# Engineering a nanobody against a DUF1367 family protein

The target is a DUF1367 family protein from Pseudomonadota, or possibly one domain of it.

Target sequence: MDIMLVKTPGGALAPVDAEAREMVDKLKLGQGIQASVRRARNVRFHRKGMALFRLAYDVWEPLTPLEYKGLPVAKDFERFRKDMTILAGFYKAVYNARGEVRLEAESLRFSSMSEERFEEVFNAVLNVVWSRVLKAAGYASVEDVEEVIEELLRFDQ

Starting nanobody, numbered sequentially along the chain: DVQLVESGGGLVQAGGSLRVSCAASGRTSLLVAMGWFRQAPGKEREFVAAIHLLVDSTYYADSVKGRFTISRDSAKNTVYLQMNSLKPEDTAVYYCAADEFSLNPEDLPRDNYQYWGQGTQVTVSS

Co-folded model of the target and the binder:
């Protein structure tokens, strides 16, 4: 579980966005936790990359809102994000228990990327989510998507 | 939005070889899997071979392993099935299939393919 935190003036670490707040809220009060902490190179890269995935996920409608063998089936943000990451070309190939190839999404740690790497990864993901989801939802171009993302980042501050 | 056109079918004697092709046109840039199925008269359509276009992993039905080879030409959006050591049991209509969402290469033999061609007849005489 990776979440983004910021140090407050009082010295505590606080969640940086709604996703981080949701994850912290799931922790029990007073329960000890073990965490590995790394400095983030650019918090804005994290916010921008996740906003793109969230925008596409929120408008994405699976073709068949079905039950599977009596179980209701729902969208899942982490599964969607990982599938778009694989389609964008950021994956590793691993073997399953049968010795067959399976693709696993790479961990996209946007906040740790250089500006050049972030632009490369963000644009690849943008093209994928646009062509496979957002175009059908009425976004005429990747530029329109990017403009909406920039506005979302302004209002979220 | 994807059209699949098979070609290269025909009549061949047992023990012979034949190569069938499937050309994809339309919105082909989103395809991640292509494969071959076949249907003999009075039988259900069965999986033959498939290739995952992201990693080039290939899968074959047990009945064709070692005799058939699937390959592709990504520049032309074309997939080939080289069929060697043909048997009368290989007689069937061979269908090309393609899919945009088969992300897991391990599922290629059993995935629901979105697009299908009209088929090409392969007849193996004894």
């Amino acid at each position: 579980m990776d979440i983004m935190l910021v140090k407050t003036p009082g010295g505590a670490l606080a969640p940086v966005d709604a996703e981080a707040r949701e994850m912290v809220d799931k922790l029990k009060l007073g329960q000890g936790i073990q965490a590995s902490v790394r400095r983030a190179r650019n918090v804005r890269f994290h916010r921008k990359g996740m906003a793109l995935f969230r925008l596409a996920y929120d408008v994405w409608e699976p073709l068949t809102p079905l039950e599977y063998k009596g179980l209701p089936v729902a969208k899942d943000f982490e599964r969607f994000r990982k599938d778009m990451t694989i389609l964008a070309g950021f994956y590793k190939a691993v073997y399953n228990a049968r010795g067959e190839v399976r693709l696993e999404a790479e961990s996209l740690r946007f906040s740790s990327m250089s500006e050049e790497r972030f632009e490369e990864v963000f644009n690849a993901v943008l093209n994928v989510v646009w062509s496979r989801v957002l175009k059908a939802a009425g976004y005429a171009s990747v530029e329109d998507v990017e403009e909406v993302i920039e506005e979302l980042l302004r209002f979220d501050q | 939005d994807v059209q699949l056109v098979e070609s290269g079918g025909g009549l061949v004697q047992a023990g012979g070889s034949l190569r069938v092709s499937c050309a994809a046109s339309g919105r082909t840039s989103l395809l991640v899997a292509m494969g071959w199925f076949r249907q003999a008269p009075g039988k259900e359509r069965e999986f033959v071979a498939a290739i995952h276009l992201l990693v080039d992993s290939t899968y074959y039905a047990d009945s064709v392993k070692g005799r058939f080879t699937i390959s592709r030409d990504s520049a032309k959006n074309t997939v080939y099935l080289q069929m060697n050591s043909l048997k009368p049991e290989d007689t069937a209509v061979y269908y090309c299939a393609a899919d945009e969402f088969s992300l897991n290469p391990e599922d290629l033999p059993r995935d629901n393919y979105q697009y299908w061609g009209q088929g090409t007849q392969v007849t193996v005489s004894s």

Every structure and outcome here comes from computation, and nothing has been measured.

## The middle of CDR3 and the CDR1 contact

The first mutant, L103->F, replaces a CDR3 leucine that rests against target D83 and L87. The swap is predicted to diminish binding sharply. The nanobody can no longer be placed reliably on the target, so there are no new contacts to inspect. The aromatic ring may be too bulky for this site.

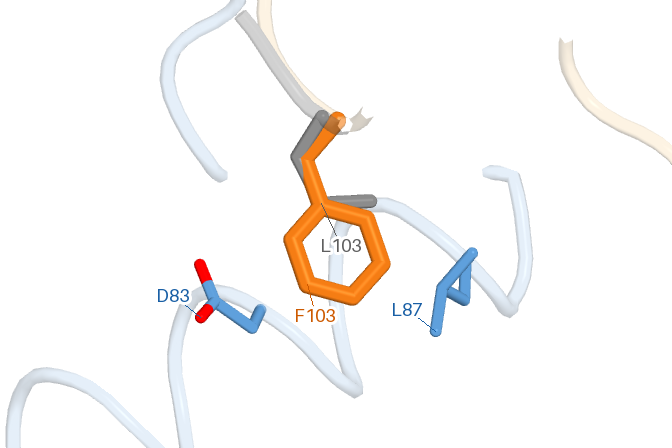
Binder swap L103->F, with the old side chain in gray, the new one in orange, and target D83 and L87 in blue. Dashes in these pictures mark polar contacts in a single prediction; the discussion ignores those that don't recur across predictions.

N104->D/E106->R alters two CDR3 residues that engage target R102, N104 through a hydrogen bond and E106 through a salt bridge. Binder E106 also hydrogen-bonds to target N96 and the V101 backbone, and lies against target E100 despite their like charges. The mutant ranks lower than the starting design, and its placement is uncertain. An arginine facing target R102 could be repelled, although either swap may be responsible.

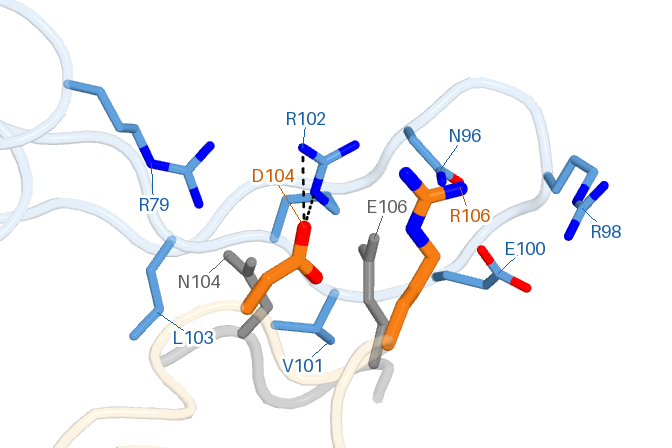
Binder swaps N104->D/E106->R, with target residues including N96, E100 and R102.

In L30->N/P105->L, the CDR1 leucine being replaced touches target R132 and makes a backbone hydrogen bond to it, while the CDR3 proline leans on target L103. The predicted effect is negative. No dependable model of the complex emerges, and this pairing alone cannot show which swap is at fault.

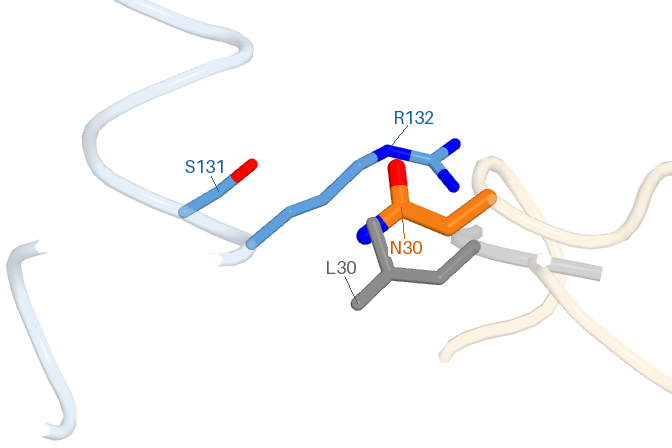
Binder swap L30->N beside target S131 and R132.

E106->Y changes only the binder glutamate that bonds with target N96, V101 and R102. This mutant underperforms in silico, with no well-defined binding position. Tyrosine cannot form the salt bridge to target R102, which suggests that the negative charge is useful here.

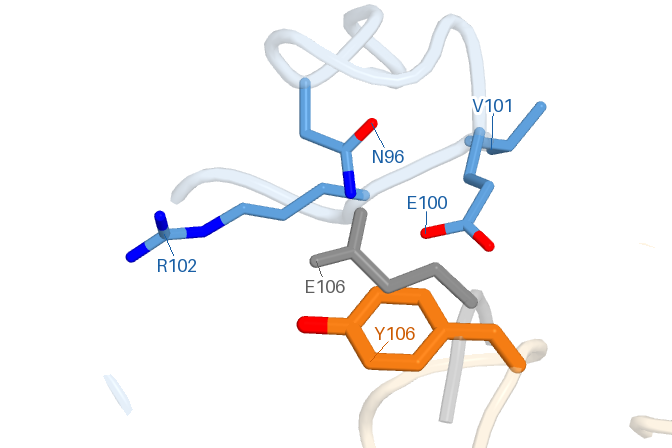
Binder swap E106->Y with target N96, E100, V101 and R102.

S102->R/L103->V replaces a binder serine that has no lasting target contact, along with the leucine against target D83 and L87. The pair is predicted to boost binding and becomes the best design so far. Binder V103 touches target D83, I86 and L87, while the new arginine finds no regular partner. Binder F101 now meets target M84 and R132, and binder L30 reaches target S131, although binder L54 and E106 lose their backbone hydrogen bonds. The smaller valine may let the loop settle more closely, but neither swap is tested alone.

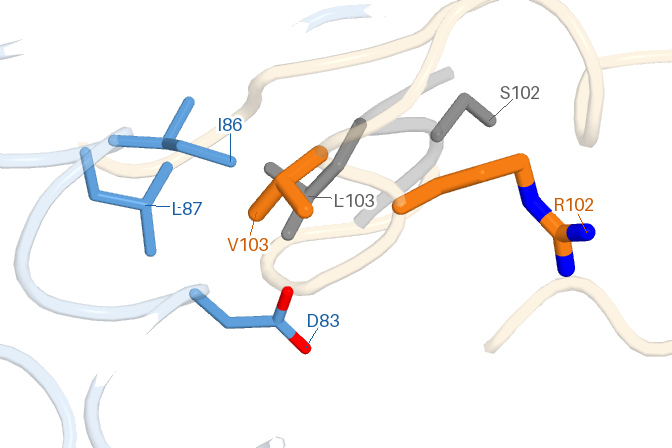
Binder swaps S102->R/L103->V with target D83, I86 and L87.

On this new background, L54->I/E106->N changes a CDR2 leucine that grazes target L87 and Y91, and the glutamate bonded to target N96 and R102. The combination is predicted to be deleterious. Binder I54 settles against target Y91, and binder D107 gains a salt bridge to target R79. However, N106 offers target R102 a hydrogen bond in place of a salt bridge, and binder N104 loses its bond to the target L103 backbone. Losing the charge at position 106 is again a plausible cause.

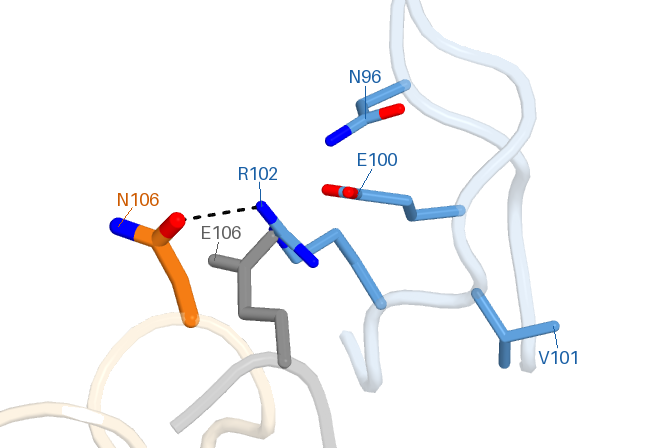
Binder swap E106->N near target N96, E100, V101 and R102.

## CDR1 beside target S131 and R132

L30->E puts an acid in place of the leucine that lies against target S131 and R132. It ranks lower than the best design so far. Yet the glutamate keeps the old contacts and adds a hydrogen bond to target S131 and a salt bridge to target R132. The contacts do not explain the result, though the cost of drawing a charge out of water might.

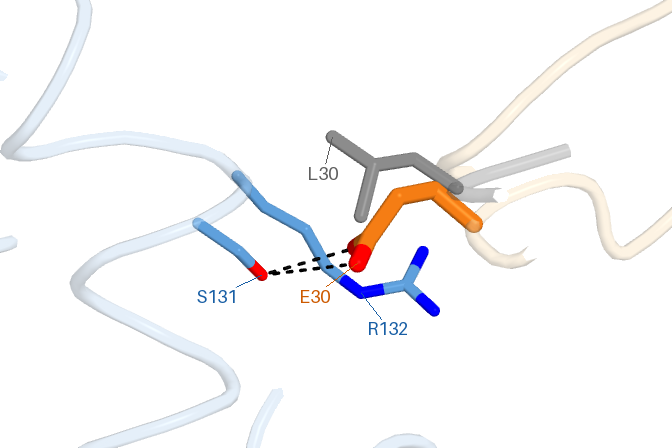
Binder swap L30->E with target S131 and R132.

L30->Y offers the same target residues, S131 and R132, an aromatic ring in place of leucine. The swap is predicted to diminish binding. Tyrosine keeps the backbone hydrogen bond and still touches target S131, but it no longer nestles against target R132. Leucine's shape probably suits this surface better.

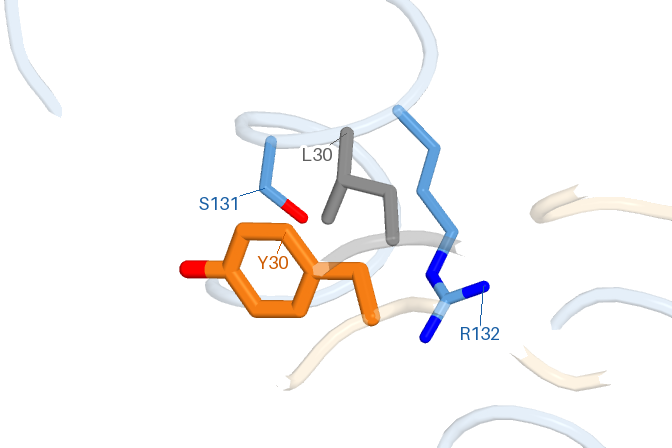
Binder swap L30->Y with target S131 and R132.

## The CDR3 loop and its CDR1 neighbor

P105->L, now made alone, removes the proline resting on target L103. The mutant outperforms the best design so far by a wide margin in silico and takes its place. The leucine itself has no persistent target contact. Instead, binder H52 meets target L103, binder D107 forms a salt bridge with target R102, and binder L108 reaches target Y68, while binder V103 leaves target D83. Proline restricts the backbone, so removing it may let CDR3 rearrange. The earlier setback with this swap could reflect its partner, L30->N, or the different background.

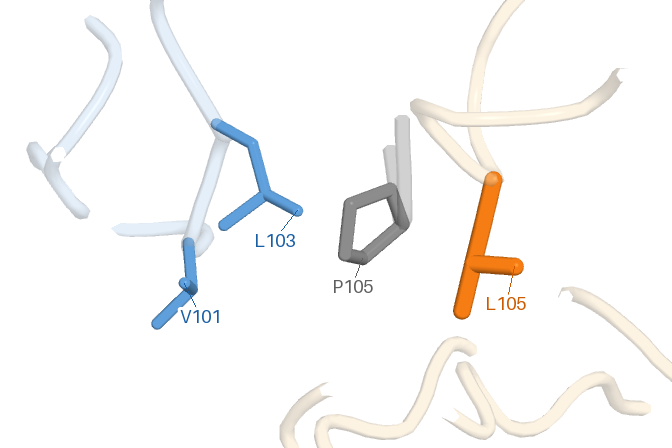
Binder swap P105->L near target V101 and L103.

With L105 carried forward, L30->N/V103->I changes the leucine on target S131 and R132 and the valine on target I86 and L87. The predicted effect is negative. Binder N30 hydrogen-bonds to target S131, and I103 extends its reach to target D83 and L103, so added contacts are no guarantee of improvement. Both mutants containing L30->N have ranked lower, which casts suspicion on asparagine without clearing isoleucine.

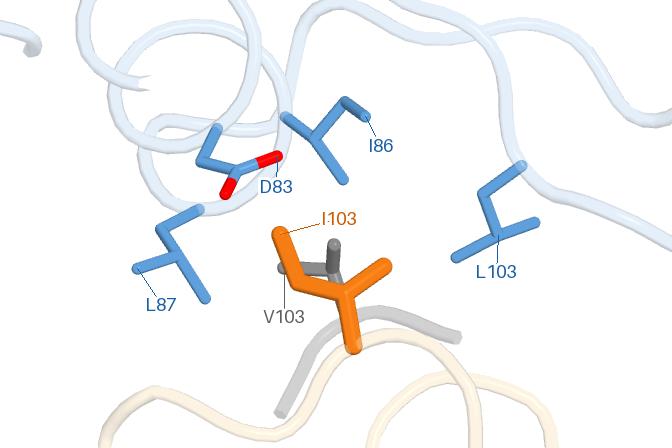
Binder swap V103->I among target D83, I86, L87 and L103.

L30->S/F101->L shrinks both the leucine beside target S131 and R132 and the CDR3 phenylalanine that covers target M84, R132 and V133. This mutant underperforms in silico. Both new residues still touch target R132, but their contacts with target S131, M84 and V133 are gone. Leucine seems unable to span the hydrophobic patch as the ring does, though serine may share the blame.

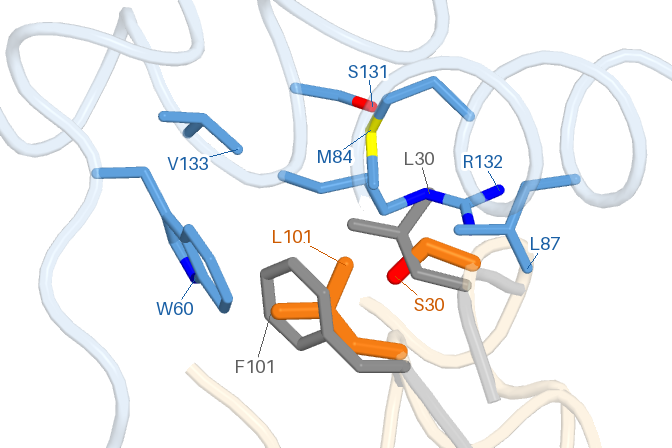
Binder swaps L30->S/F101->L, with target residues including M84, S131, R132 and V133.

L30->F/F101->L takes the same ring away from target M84, R132 and V133, and adds one at the CDR1 position facing target S131 and R132. It ranks far lower than the best design so far. Binder F30 preserves the leucine's contacts, while L101 again reaches only target R132. Binder N104 also loses its hold on target R102 and the L103 backbone. This wider disturbance of CDR3 may account for the steeper fall.

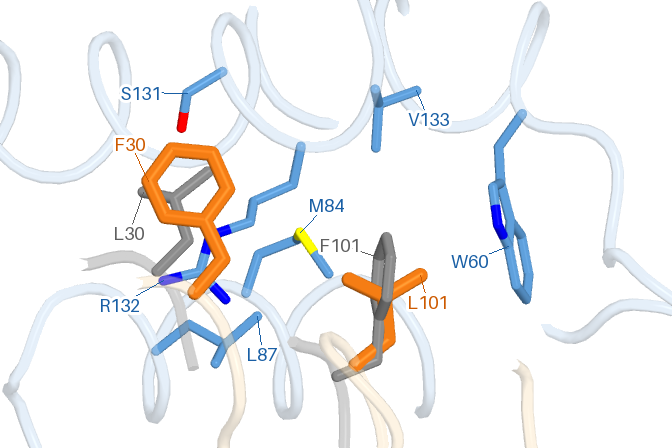
Binder swaps L30->F/F101->L, with target residues including M84, S131, R132 and V133.

E100->N neutralizes a binder glutamate that makes a backbone hydrogen bond to target R132. The swap is predicted to be strongly deleterious. That bond survives, and binder L105 now touches target V101, but binder H52 parts from target L103 and binder N104 from target R102 and L103. The glutamate side chain may therefore matter indirectly, by supporting the loop's shape or its charge balance.

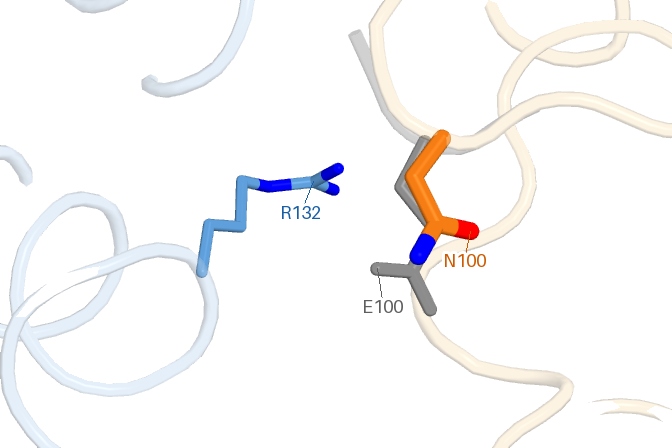
Binder swap E100->N beside target R132.

## CDR2 and the flanks of the interface

H52->W/N112->T replaces the CDR2 histidine on target L103 and a CDR3 asparagine that lies against target L63 and T64. The predicted effect is strongly negative. Tryptophan spreads over target V101, R102 and L103, whereas threonine makes no sustained contact. Crowding at the target strand, release of the target loop, or both could be responsible.

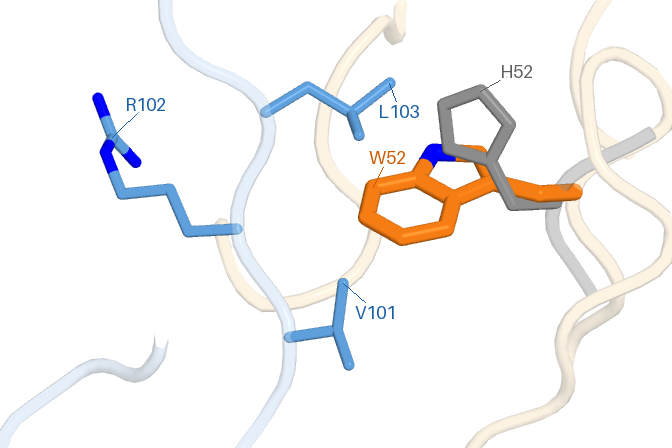
Binder swap H52->W with target V101, R102 and L103.

L30->V/L108->G trims the leucine on target S131 and R132 and removes the CDR3 side chain on target Y68. The mutant is predicted to diminish binding. Valine keeps target R132 but loses S131, glycine gives up target Y68, and binder E106 sits less closely against target R102. New hydrogen bonds from binder R27 and Y59 to the target backbone apparently do not make up for the lost packing.

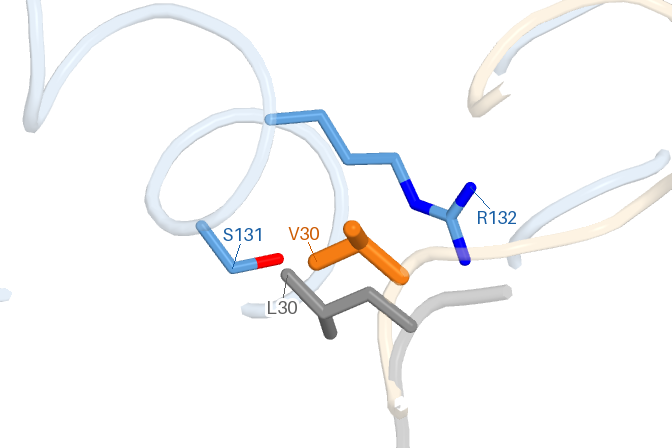
Binder swap L30->V beside target S131 and R132.

H52->M/V103->S exchanges the histidine touching target L103 and the valine touching target I86 and L87. It underperforms badly in silico. Methionine finds no stable partner, and serine hydrogen-bonds to target D83 and stays on I86 but loses L87. Binder N112 also slips off target T64. A small polar residue probably suits this hydrophobic helix face poorly, although its effect cannot be separated from that of methionine.

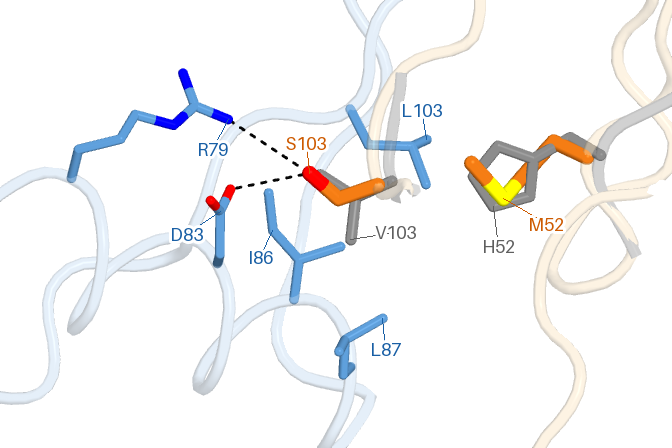
Binder swaps H52->M/V103->S, with target residues including D83, I86, L87 and L103.

H52->N/L54->I changes the same histidine on target L103, together with the leucine that only brushes target I86, Y91 and L103. The pair is predicted to be beneficial and becomes the best design so far. Binder N52 makes just a glancing contact with target L103, while I54 sits against target Y91 and L103. Isoleucine may take over the packing as the smaller asparagine makes room. Neither swap can be credited alone, and L54->I ranked lower when paired with E106->N on an earlier background.

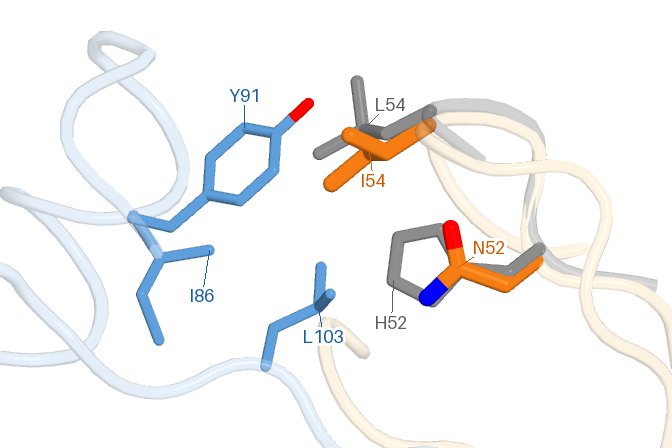
Binder swaps H52->N/L54->I with target I86, Y91 and L103.

## The whole interface

The best design overall carries H52->N/L54->I/S102->R/L103->V/P105->L. It ranks far higher than the starting nanobody, and its interface is modelled with confidence.

Final sequence: DVQLVESGGGLVQAGGSLRVSCAASGRTSLLVAMGWFRQAPGKEREFVAAINLIVDSTYYADSVKGRFTISRDSAKNTVYLQMNSLKPEDTAVYYCAADEFRVNLEDLPRDNYQYWGQGTQVTVSS

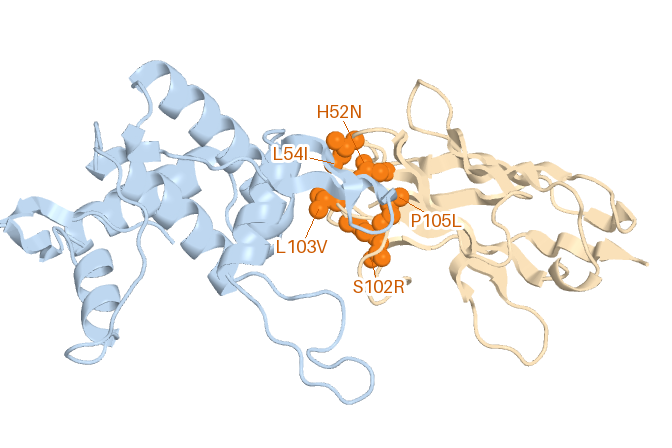
The final complex, with the target in pale blue, the binder in pale orange, and side chains that differ from the start as orange spheres.

The predictions favor a binder that covers this target's hydrophobic patches with side chains of matching size. In CDR3, that means a compact valine at 103 against target I86 and L87, and an aromatic F101 across target M84, R132 and V133. In CDR2, branched I54 and V55 cover target Y91 and L103, with a modest asparagine at 52. Binder L108 and P109 meet target Y68, and binder N112 meets target L63 and T64. These preferences rest on modelled contacts and paired swaps, so each is tentative.

Single swaps give firmer support to leucine at binder position 30 beside target S131 and R132, and to glutamate at binder positions 100 and 106. The latter joins binder D107 in pairing with target R102. Leucine is also strongly preferred to proline at binder position 105, apparently for the loop shape it allows.

The predictions argue against replacing binder L30 or removing the charge from binder E100 or E106, and against phenylalanine at binder position 103. With less certainty, they also disfavor a binder with serine at 103, tryptophan or methionine at 52, or smaller residues at 101 and 108.